Client: The target is a FlgD Ig-like domain-containing protein from a Gemmatimonadota bacterium, possibly a single domain of it: MREDDPPKGFKLEQNYPNPFNPETRIPFTLDESLFEDGEPPAVSIRIFNILTQYVASPVALRVPGGDRLPVLQMEYPAPGRYEAYWDGRDRNGNLVASGIYLVQMTVGGKKDFIKMFVTK

The starting nanobody is: QVQLVESGGGSVQAGGSLRLSCAASGNVSSIRIVGWFRQAPGKEREGVAALLKMLNLTYYADSVKGRFTVSLDNAKNTVYLQMNSLKPEDTALYYCAAVDSFVDLPNIKPSDFQYWGQGTQVTVSA

Predicted starting complex, target first:
Amino acid sequence: MREDDPPKGFKLEQNYPNPFNPETRIPFTLDESLFEDGEPPAVSIRIFNILTQYVASPVALRVPGGDRLPVLQMEYPAPGRYEAYWDGRDRNGNLVASGIYLVQMTVGGKKDFIKMFVTK
Amino acid sequence: QVQLVESGGGSVQAGGSLRLSCAASGNVSSIRIVGWFRQAPGKEREGVAALLKMLNLTYYADSVKGRFTVSLDNAKNTVYLQMNSLKPEDTALYYCAAVDSFVDLPNIKPSDFQYWGQGTQVTVSA
């Protein structure tokens, strides 16, 4: 029987559409517990290929002061459900190859992960 | 916190086989990548193999491809390195290592890893 990890206070949810071509939305939730210290949580979301090489970060949607910026150490103002957006392009602006991609969400040293499937 | 303990090292003649074990304890569900490293006398510690747990994908250094195999026993929280067709050049202290983030799987470096075992000696005589 596996010992449960401590609650993270956030959850990365399955992207939609999945599979996708070329763009997708990546939902996540931030729980009230992340805001109890009075400091807004800083969120990073990174996308990797199957060799775990960094490809890109999705951009924030509807975040005051952060709209359409990459979700990298981005402070969120309140608990709730949010989405990030990825256009299927790497950091050089090129569409990525079809296949599996991995998403890592990081908040306060804790991490959550999903798989995404890019199709052409 | 994660603790790693290697076992299974020893002496063998060239052409022989050994299986190394890396037993993990603590917060093992956080681990994303397990790496095997080796260090021969007078040489730098080098990556031998890596396992991306999420997809059960493995990568091997060119010098060991086809001879070494990594496997995972989730029930025992143990990663194995099966080493076949051993050569004297494989003589080294072997380490397992783990990290809770993604690192460049084909090019693992010691600096990428958070948790380390103490090492287990493998000696291959001609």
């Amino acid at each position: 029987m596996r010992e449960d990890d401590p609650p993270k206070g956030f959850k990365l949810e399955q992207n939609y559409p999945n599979p996708f071509n070329p763009e997708t939305r990546i939902p996540f939730t931030l729980d009230e517990s992340l805001f109890e210290d009075g400091e807004p949580p800083a969120v990073s979301i990174r996308i990797f290929n199957i060799l775990t090489q960094y490809v890109a970060s999705p951009v924030a949607l509807r975040v005051p002061g952060g709209d359409r910026l990459p979700v990298l150490q981005m402070e969120y103002p309140a608990p709730g459900r949010y989405e990030a957006y990825w256009d299927g392009r790497d950091r050089n602006g090129n569409l990525v190859a079809s296949g599996i991609y991995l998403v890592q969400m990081t908040v306060g040293g804790k991490k959550d992960f999903i798989k995404m499937f890019v199709t052409k | 916190q994660v603790q790693l303990v290697e076992s299974g090292g020893g002496s063998v003649q060239a052409g022989g086989s050994l299986r190394l074990s890396c037993a993990a304890s603590g917060n093992v569900s956080s681990i994303r990548i397990v790496g095997w490293f080796r260090q021969a006398p007078g040489k730098e510690r080098e990556g031998v193999a890596a396992l991306l747990k999420m997809l059960n994908l493995t990568y091997y250094a060119d010098s060991v491809k086809g001879r070494f195999t990594v496997s995972l026993d989730n029930a025992k929280n143990t990663v194995y390195l099966q080493m076949n067709s051993l050569k004297p050049e494989d003589t080294a202290l072997y380490y397992c290592a783990a990290v809770d983030s993604f690192v460049d799987l084909p090019n693992i470096k010691p600096s990428d890893f958070q948790y380390w075992g103490q090492g287990t000696q493998v000696t291959v005589s001609a």

How does it sit?

Consultant: All the structures and outcomes here are computed, from predicted complexes assessed at their interface, and none is measured. Numbering runs sequentially along each chain, without an antibody scheme.

The target offers a largely hydrophobic strand surface, including Phe48, Ile100, Leu102 and Phe113, beside a loop from Ile50 to Gln53. The binder covers the strands with Met54 and Leu55 of CDR2, Phe102 of CDR3 and Arg32 of CDR1. Its residues 103 to 106 follow the loop, and its Asp100 forms a salt bridge with target Lys111.

Client: What does L55Y do in CDR2?

Consultant: It ranks worse than the start. Leu55 touches target Ile50, Ile100, Leu102 and Lys115, whereas tyrosine keeps only Leu102. Binder Met54 and Leu57 also lose contacts, so the larger, more polar ring probably unsettles its neighbours.

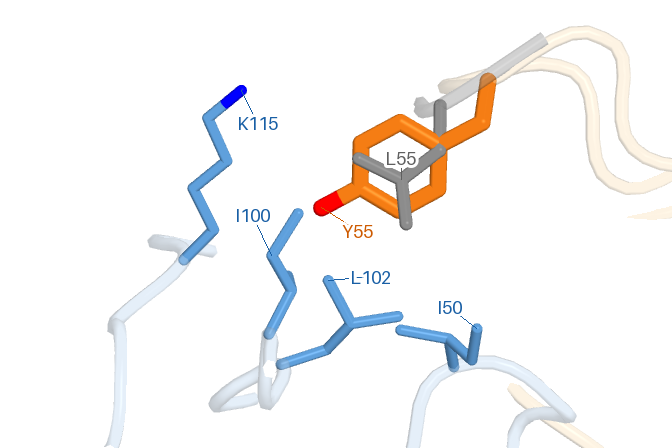
L55Y, with the old side chain gray, the new one orange, and target Ile50, Ile100, Leu102 and Lys115 blue. The close-ups each come from a single predicted structure, whose polar contacts are dashed; the text follows the consensus of the predictions, so the two can differ.

Client: And L105E in CDR3?

Consultant: That variant underperforms badly in silico. Leu105 lies against target Leu51 and hydrogen-bonds through its backbone to Leu51 and Thr52. With glutamate, the binder cannot be placed reliably. A charge may be unwelcome beside Leu51, though no dependable contacts confirm it.

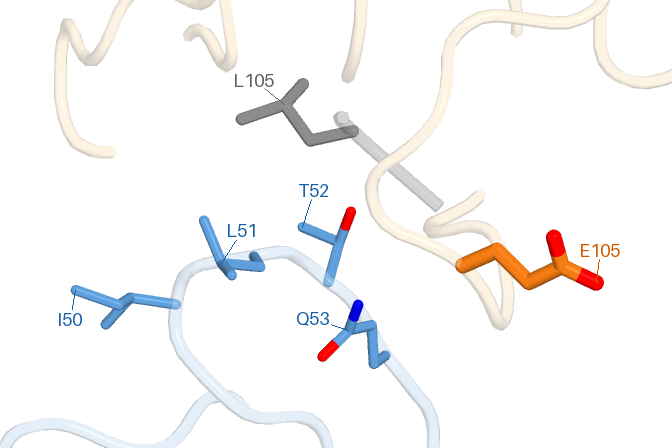
L105E laid onto the earlier design's pose, with target Ile50, Leu51, Thr52 and Gln53.

Client: How about L52D?

Consultant: It ranks far worse. Binder Leu52 rests on target Thr52 and Leu102, and the aspartate variant has no trustworthy placement. Burying a carboxylate near that hydrophobic surface is plausibly costly.

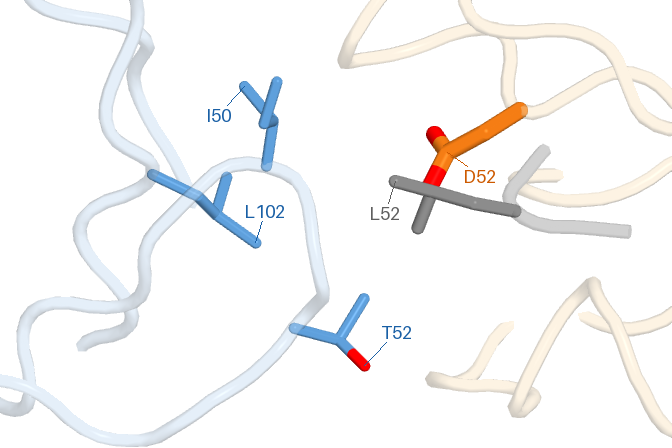
L52D beside target Ile50, Thr52 and Leu102.

Client: What happens with L55T+P106L?

Consultant: The pair underperforms the start in silico. Threonine holds none of Leu55's target contacts steadily, while leucine at 106 meets target Leu51 as proline does. The lost packing at 55 is the likelier cause, but the mutations are not separated.

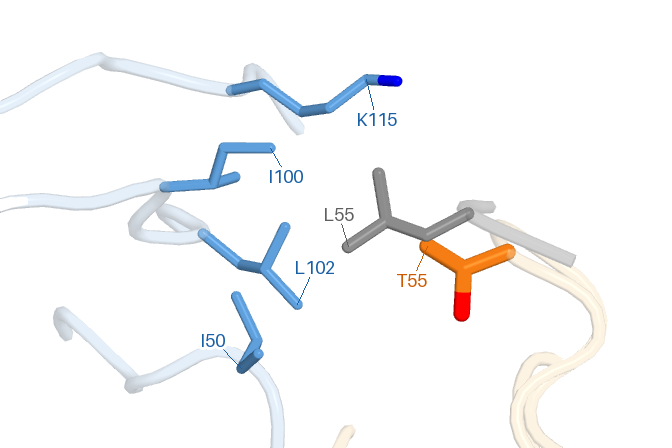
L55T with target Ile50, Ile100, Leu102 and Lys115.

Client: And P106V?

Consultant: This ranks better and becomes the parent sequence, on which further mutations are made. Valine keeps proline's contact with target Leu51, and binder Phe102 gains a backbone hydrogen bond to target Gln104. Removing proline's ring may let CDR3 settle more comfortably.

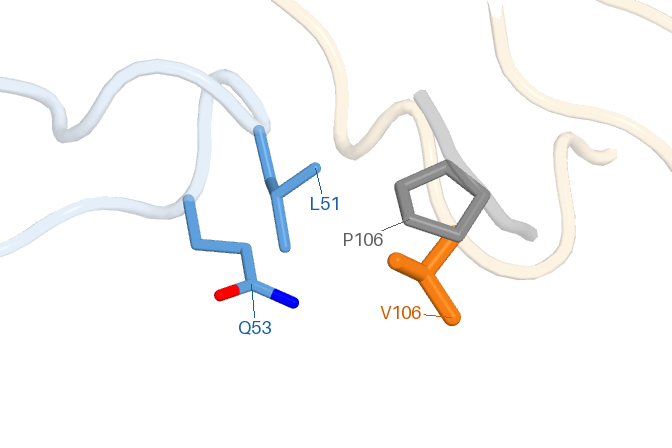
P106V near target Leu51 and Gln53.

Client: What comes of D100Y?

Consultant: It ranks far worse than the parent sequence. The salt bridge to target Lys111 disappears, and tyrosine only grazes Lys111 and Phe113. Binder Met54 and Leu55 lose some packing too, suggesting that the disturbance reaches CDR2.

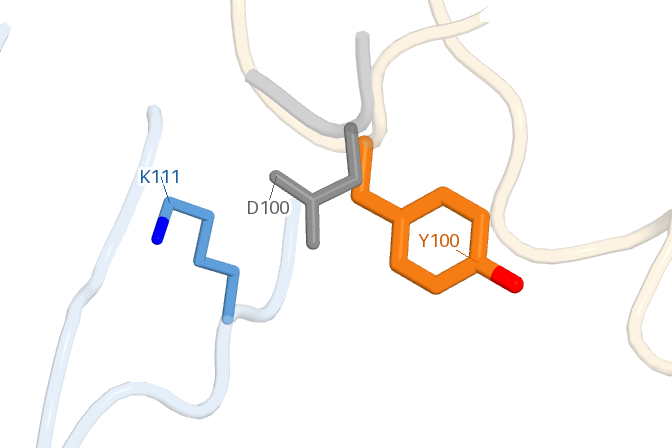
D100Y beside target Lys111.

Client: How does F102L fare?

Consultant: It outperforms the parent sequence in silico and is kept. The binder's leucine still touches target Phe48, Thr52, Leu102 and Phe113 and retains the backbone bond to Gln104. Packing against Gln104 goes, as do binder Met54's contacts with target Ile114 and Lys115. Those losses don't explain a gain; perhaps a smaller hydrophobic side chain fits with less strain.

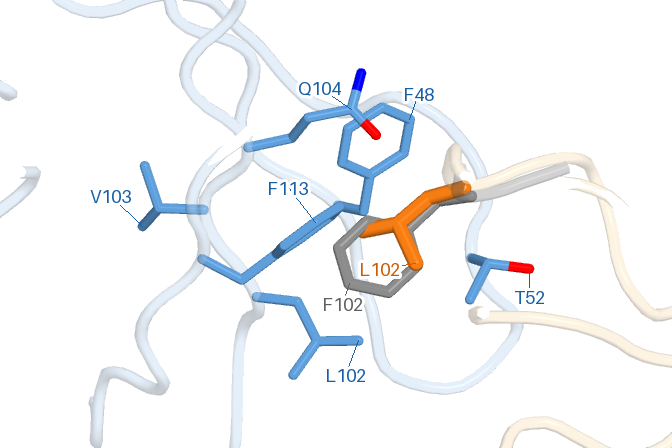
F102L among target Phe48, Thr52, Leu102, Val103, Gln104 and Phe113.

Client: What about S101W, next door?

Consultant: The variant ranks worse. Tryptophan leans on target Lys111 as serine does, but binder Asp100 loses its salt bridge to that lysine. The bulky ring probably interferes with the charge pair.

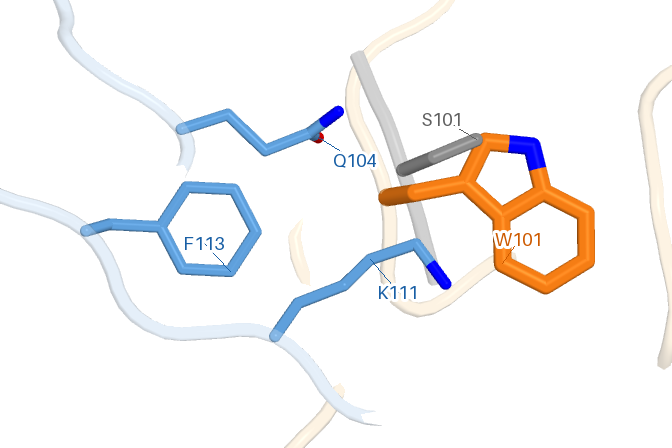
S101W with target Gln104, Lys111 and Phe113.

Client: And M54V?

Consultant: It underperforms by a wide margin in silico. Methionine lies against target Leu102 and Phe113, while valine merely brushes Leu102 and Lys115. Binder Leu55 also comes away from target Leu102. A short, branched side chain seems to lack the necessary reach.

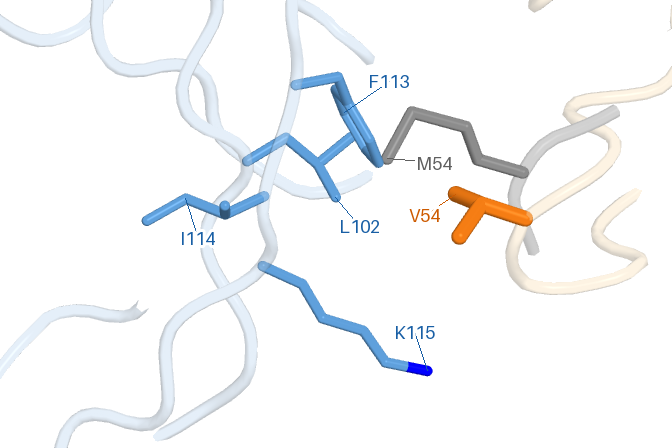
M54V near target Leu102, Phe113, Ile114 and Lys115.

Client: What does S101D do?

Consultant: It ranks far worse. Aspartate stays against target Lys111 and adds a hydrogen bond to target Gln104, but binder Leu102 loses its backbone bond to that glutamine, and binder Asp104 stops packing against target Gln53. The new bond may compete with a more useful one, so a nearby lysine doesn't guarantee that an acid helps.

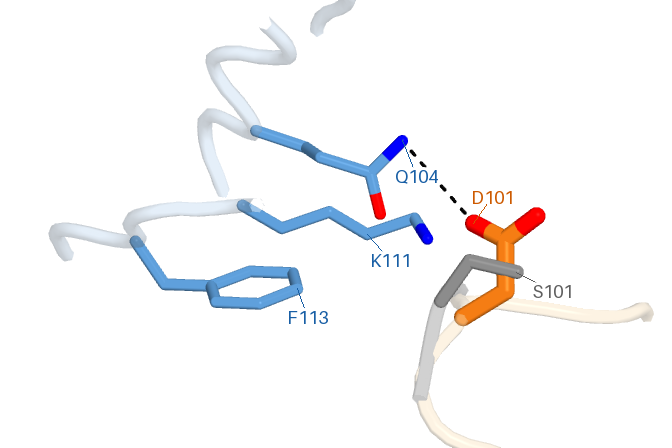
S101D with target Gln104, Lys111 and Phe113.

Client: How does L55F compare?

Consultant: Phenylalanine ranks far worse than leucine. It keeps target Ile100 and Leu102 but trades Ile50 for Lys115, and binder Met54 loses target Phe113. A new backbone bond between binder Asp104 and target Thr52 doesn't compensate. As with tyrosine, the ring's shape appears ill suited to this patch.

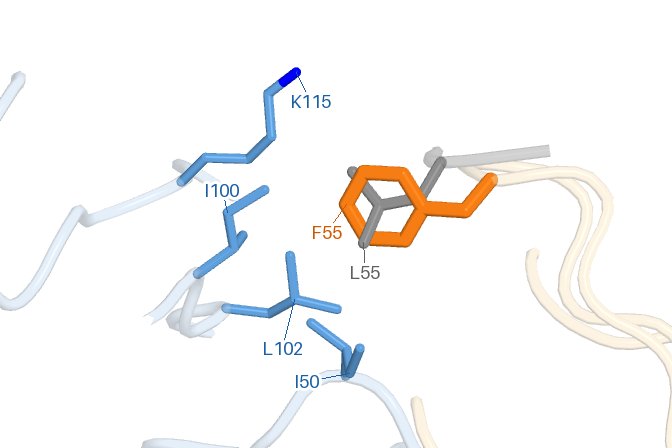
L55F among target Ile50, Ile100, Leu102 and Lys115.

Client: And V103L?

Consultant: In silico, it underperforms heavily. Position 103 keeps its backbone bond to target Thr52, but binder Leu105 loses both its packing against target Leu51 and its backbone bond to Thr52. Valine may help shape this stretch of CDR3 to follow the target loop.

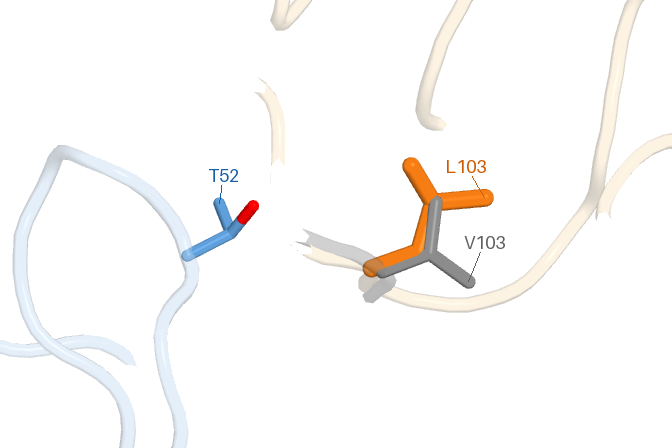
V103L beside target Thr52.

Client: What about L52H+D104E?

Consultant: Together they rank far worse. Histidine preserves the contacts with target Thr52 and Leu102. Glutamate still lies against target Gln53 and adds hydrogen bonds to it and Thr52, while binder Val106 loses target Leu51. These contacts hardly explain so large a drop, and this variant alone cannot assign the blame.

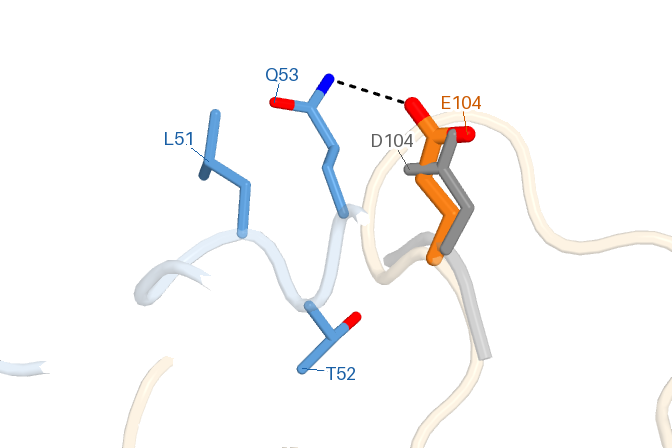
D104E with target Leu51, Thr52 and Gln53.

Client: What is the effect of L57V?

Consultant: It ranks better and joins the parent sequence. Leucine rests on target Ile50, whereas valine only skims Ile50 and Leu51. Lighter contact offers no clear explanation, although a shorter side chain might ease crowding beside the loop.

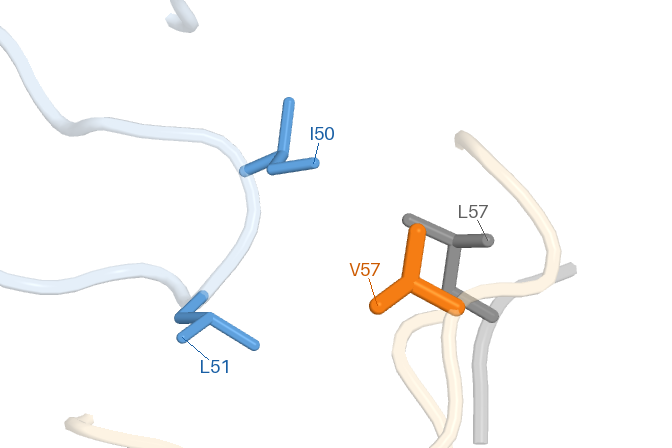
L57V near target Ile50 and Leu51.

Client: And D100N?

Consultant: This one underperforms in silico. Asparagine is about the size of aspartate but uncharged, and the salt bridge gives way to faint contact with target Lys111 and Phe113. Taken with the tyrosine variant, that suggests the negative charge itself matters.

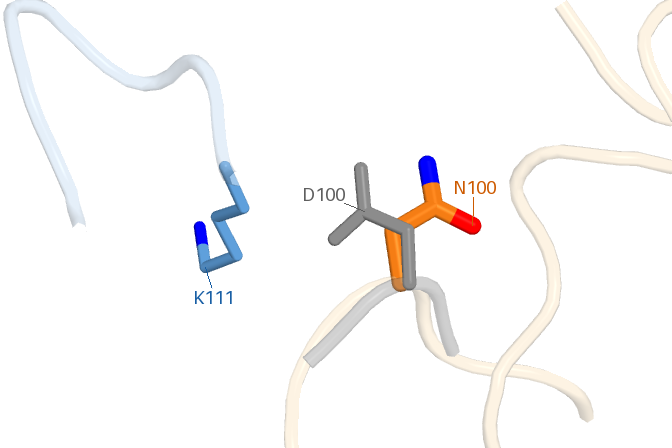
D100N beside target Lys111.

Client: How does S101A do?

Consultant: It ranks about level, so the parent sequence stays as it is. Alanine touches target Lys111 just as serine does, and the hydroxyl appears dispensable.

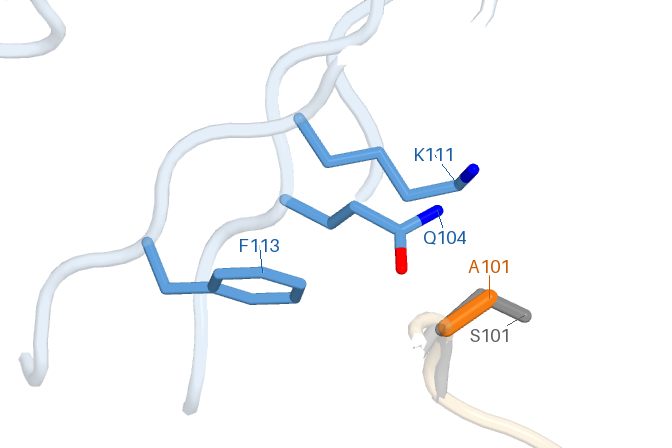
S101A with target Gln104, Lys111 and Phe113.

Client: What about L52G+S101A?

Consultant: The pair outperforms the parent sequence in silico, and both mutations are carried forward. Glycine gives up Leu52's contacts with target Thr52 and Leu102, while alanine stays against target Lys111. Binder Met54 gains a backbone bond to target Lys115, although binder Ile33's packing and Leu105's backbone bond with target Thr52 are lost. Since S101A alone is neutral, glycine probably drives the gain, perhaps by letting CDR2 reposition.

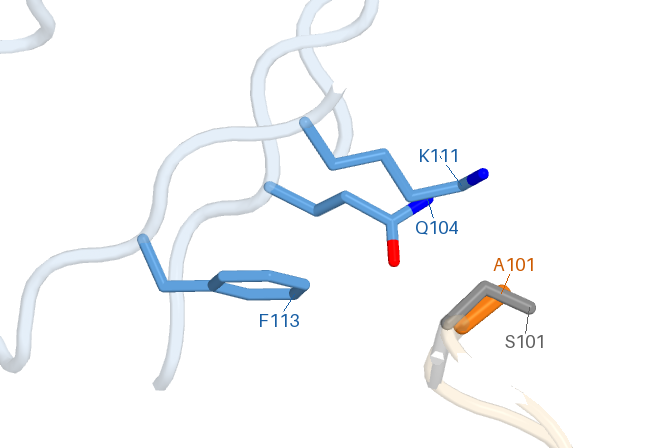
S101A beside target Gln104, Lys111 and Phe113.

Client: And D104E by itself?

Consultant: Its rank is essentially unchanged, and aspartate stays. Either acid makes a backbone bond with target Thr52 and both hydrogen-bonds to and lies against target Gln53. Binder Leu105 regains its bond to Thr52 without evident benefit. This points toward histidine as the trouble in L52H+D104E, though the parent sequence differs.

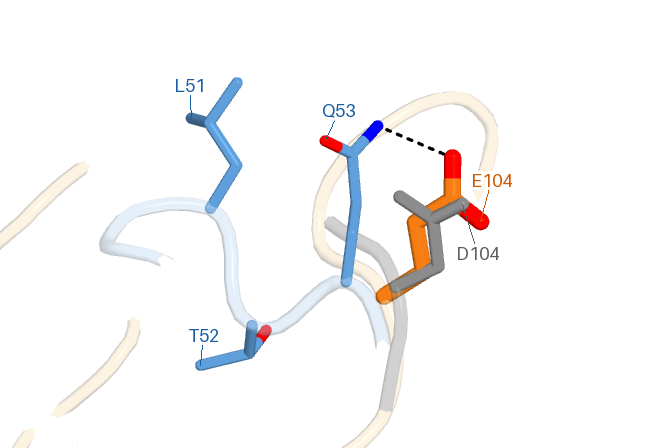
D104E near target Leu51, Thr52 and Gln53.

Client: Which design is best overall?

Consultant: The one carrying L52G+L57V+S101A+F102L+P106V. It ranks far better than the start, and its interface is predicted with confidence. Its sequence is: QVQLVESGGGSVQAGGSLRLSCAASGNVSSIRIVGWFRQAPGKEREGVAALGKMLNVTYYADSVKGRFTVSLDNAKNTVYLQMNSLKPEDTALYYCAAVDALVDLVNIKPSDFQYWGQGTQVTVSA

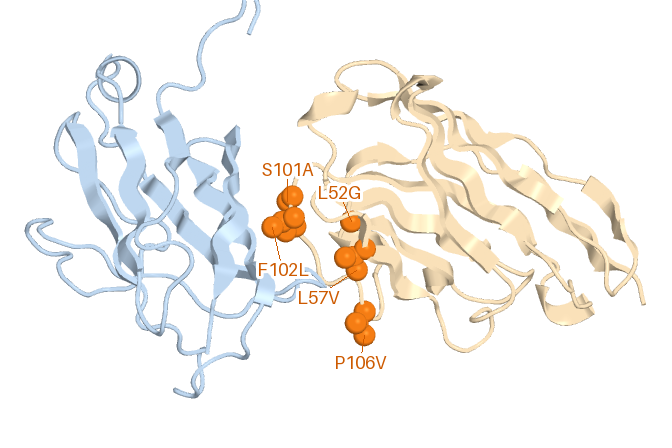
The final complex, with the target pale blue, the binder pale orange and side chains that differ from the start as orange spheres.

Client: So what does this target want from a binder?

Consultant: The predictions favor flexible, nonaromatic hydrophobic side chains over the strands: binder Met54, Leu55 and Leu102, all gathered around the target's Leu102. They also favor a negative charge at binder position 100, facing target Lys111, with a small neutral neighbour at 101. Along the target loop, binder Val103, Asp104 and Leu105 supply backbone hydrogen bonds, while Leu105 and Val106 cover target Leu51. Either acid serves at 104.

Smaller residues are favored at binder positions 57 and, alongside Ala101, 52, even though they touch the target less. The predictions argue against aromatic rings at 55, shortening Met54, leucine at 103, removing the charge at 100, bulk at 101, and acids at 52, 101 or 105.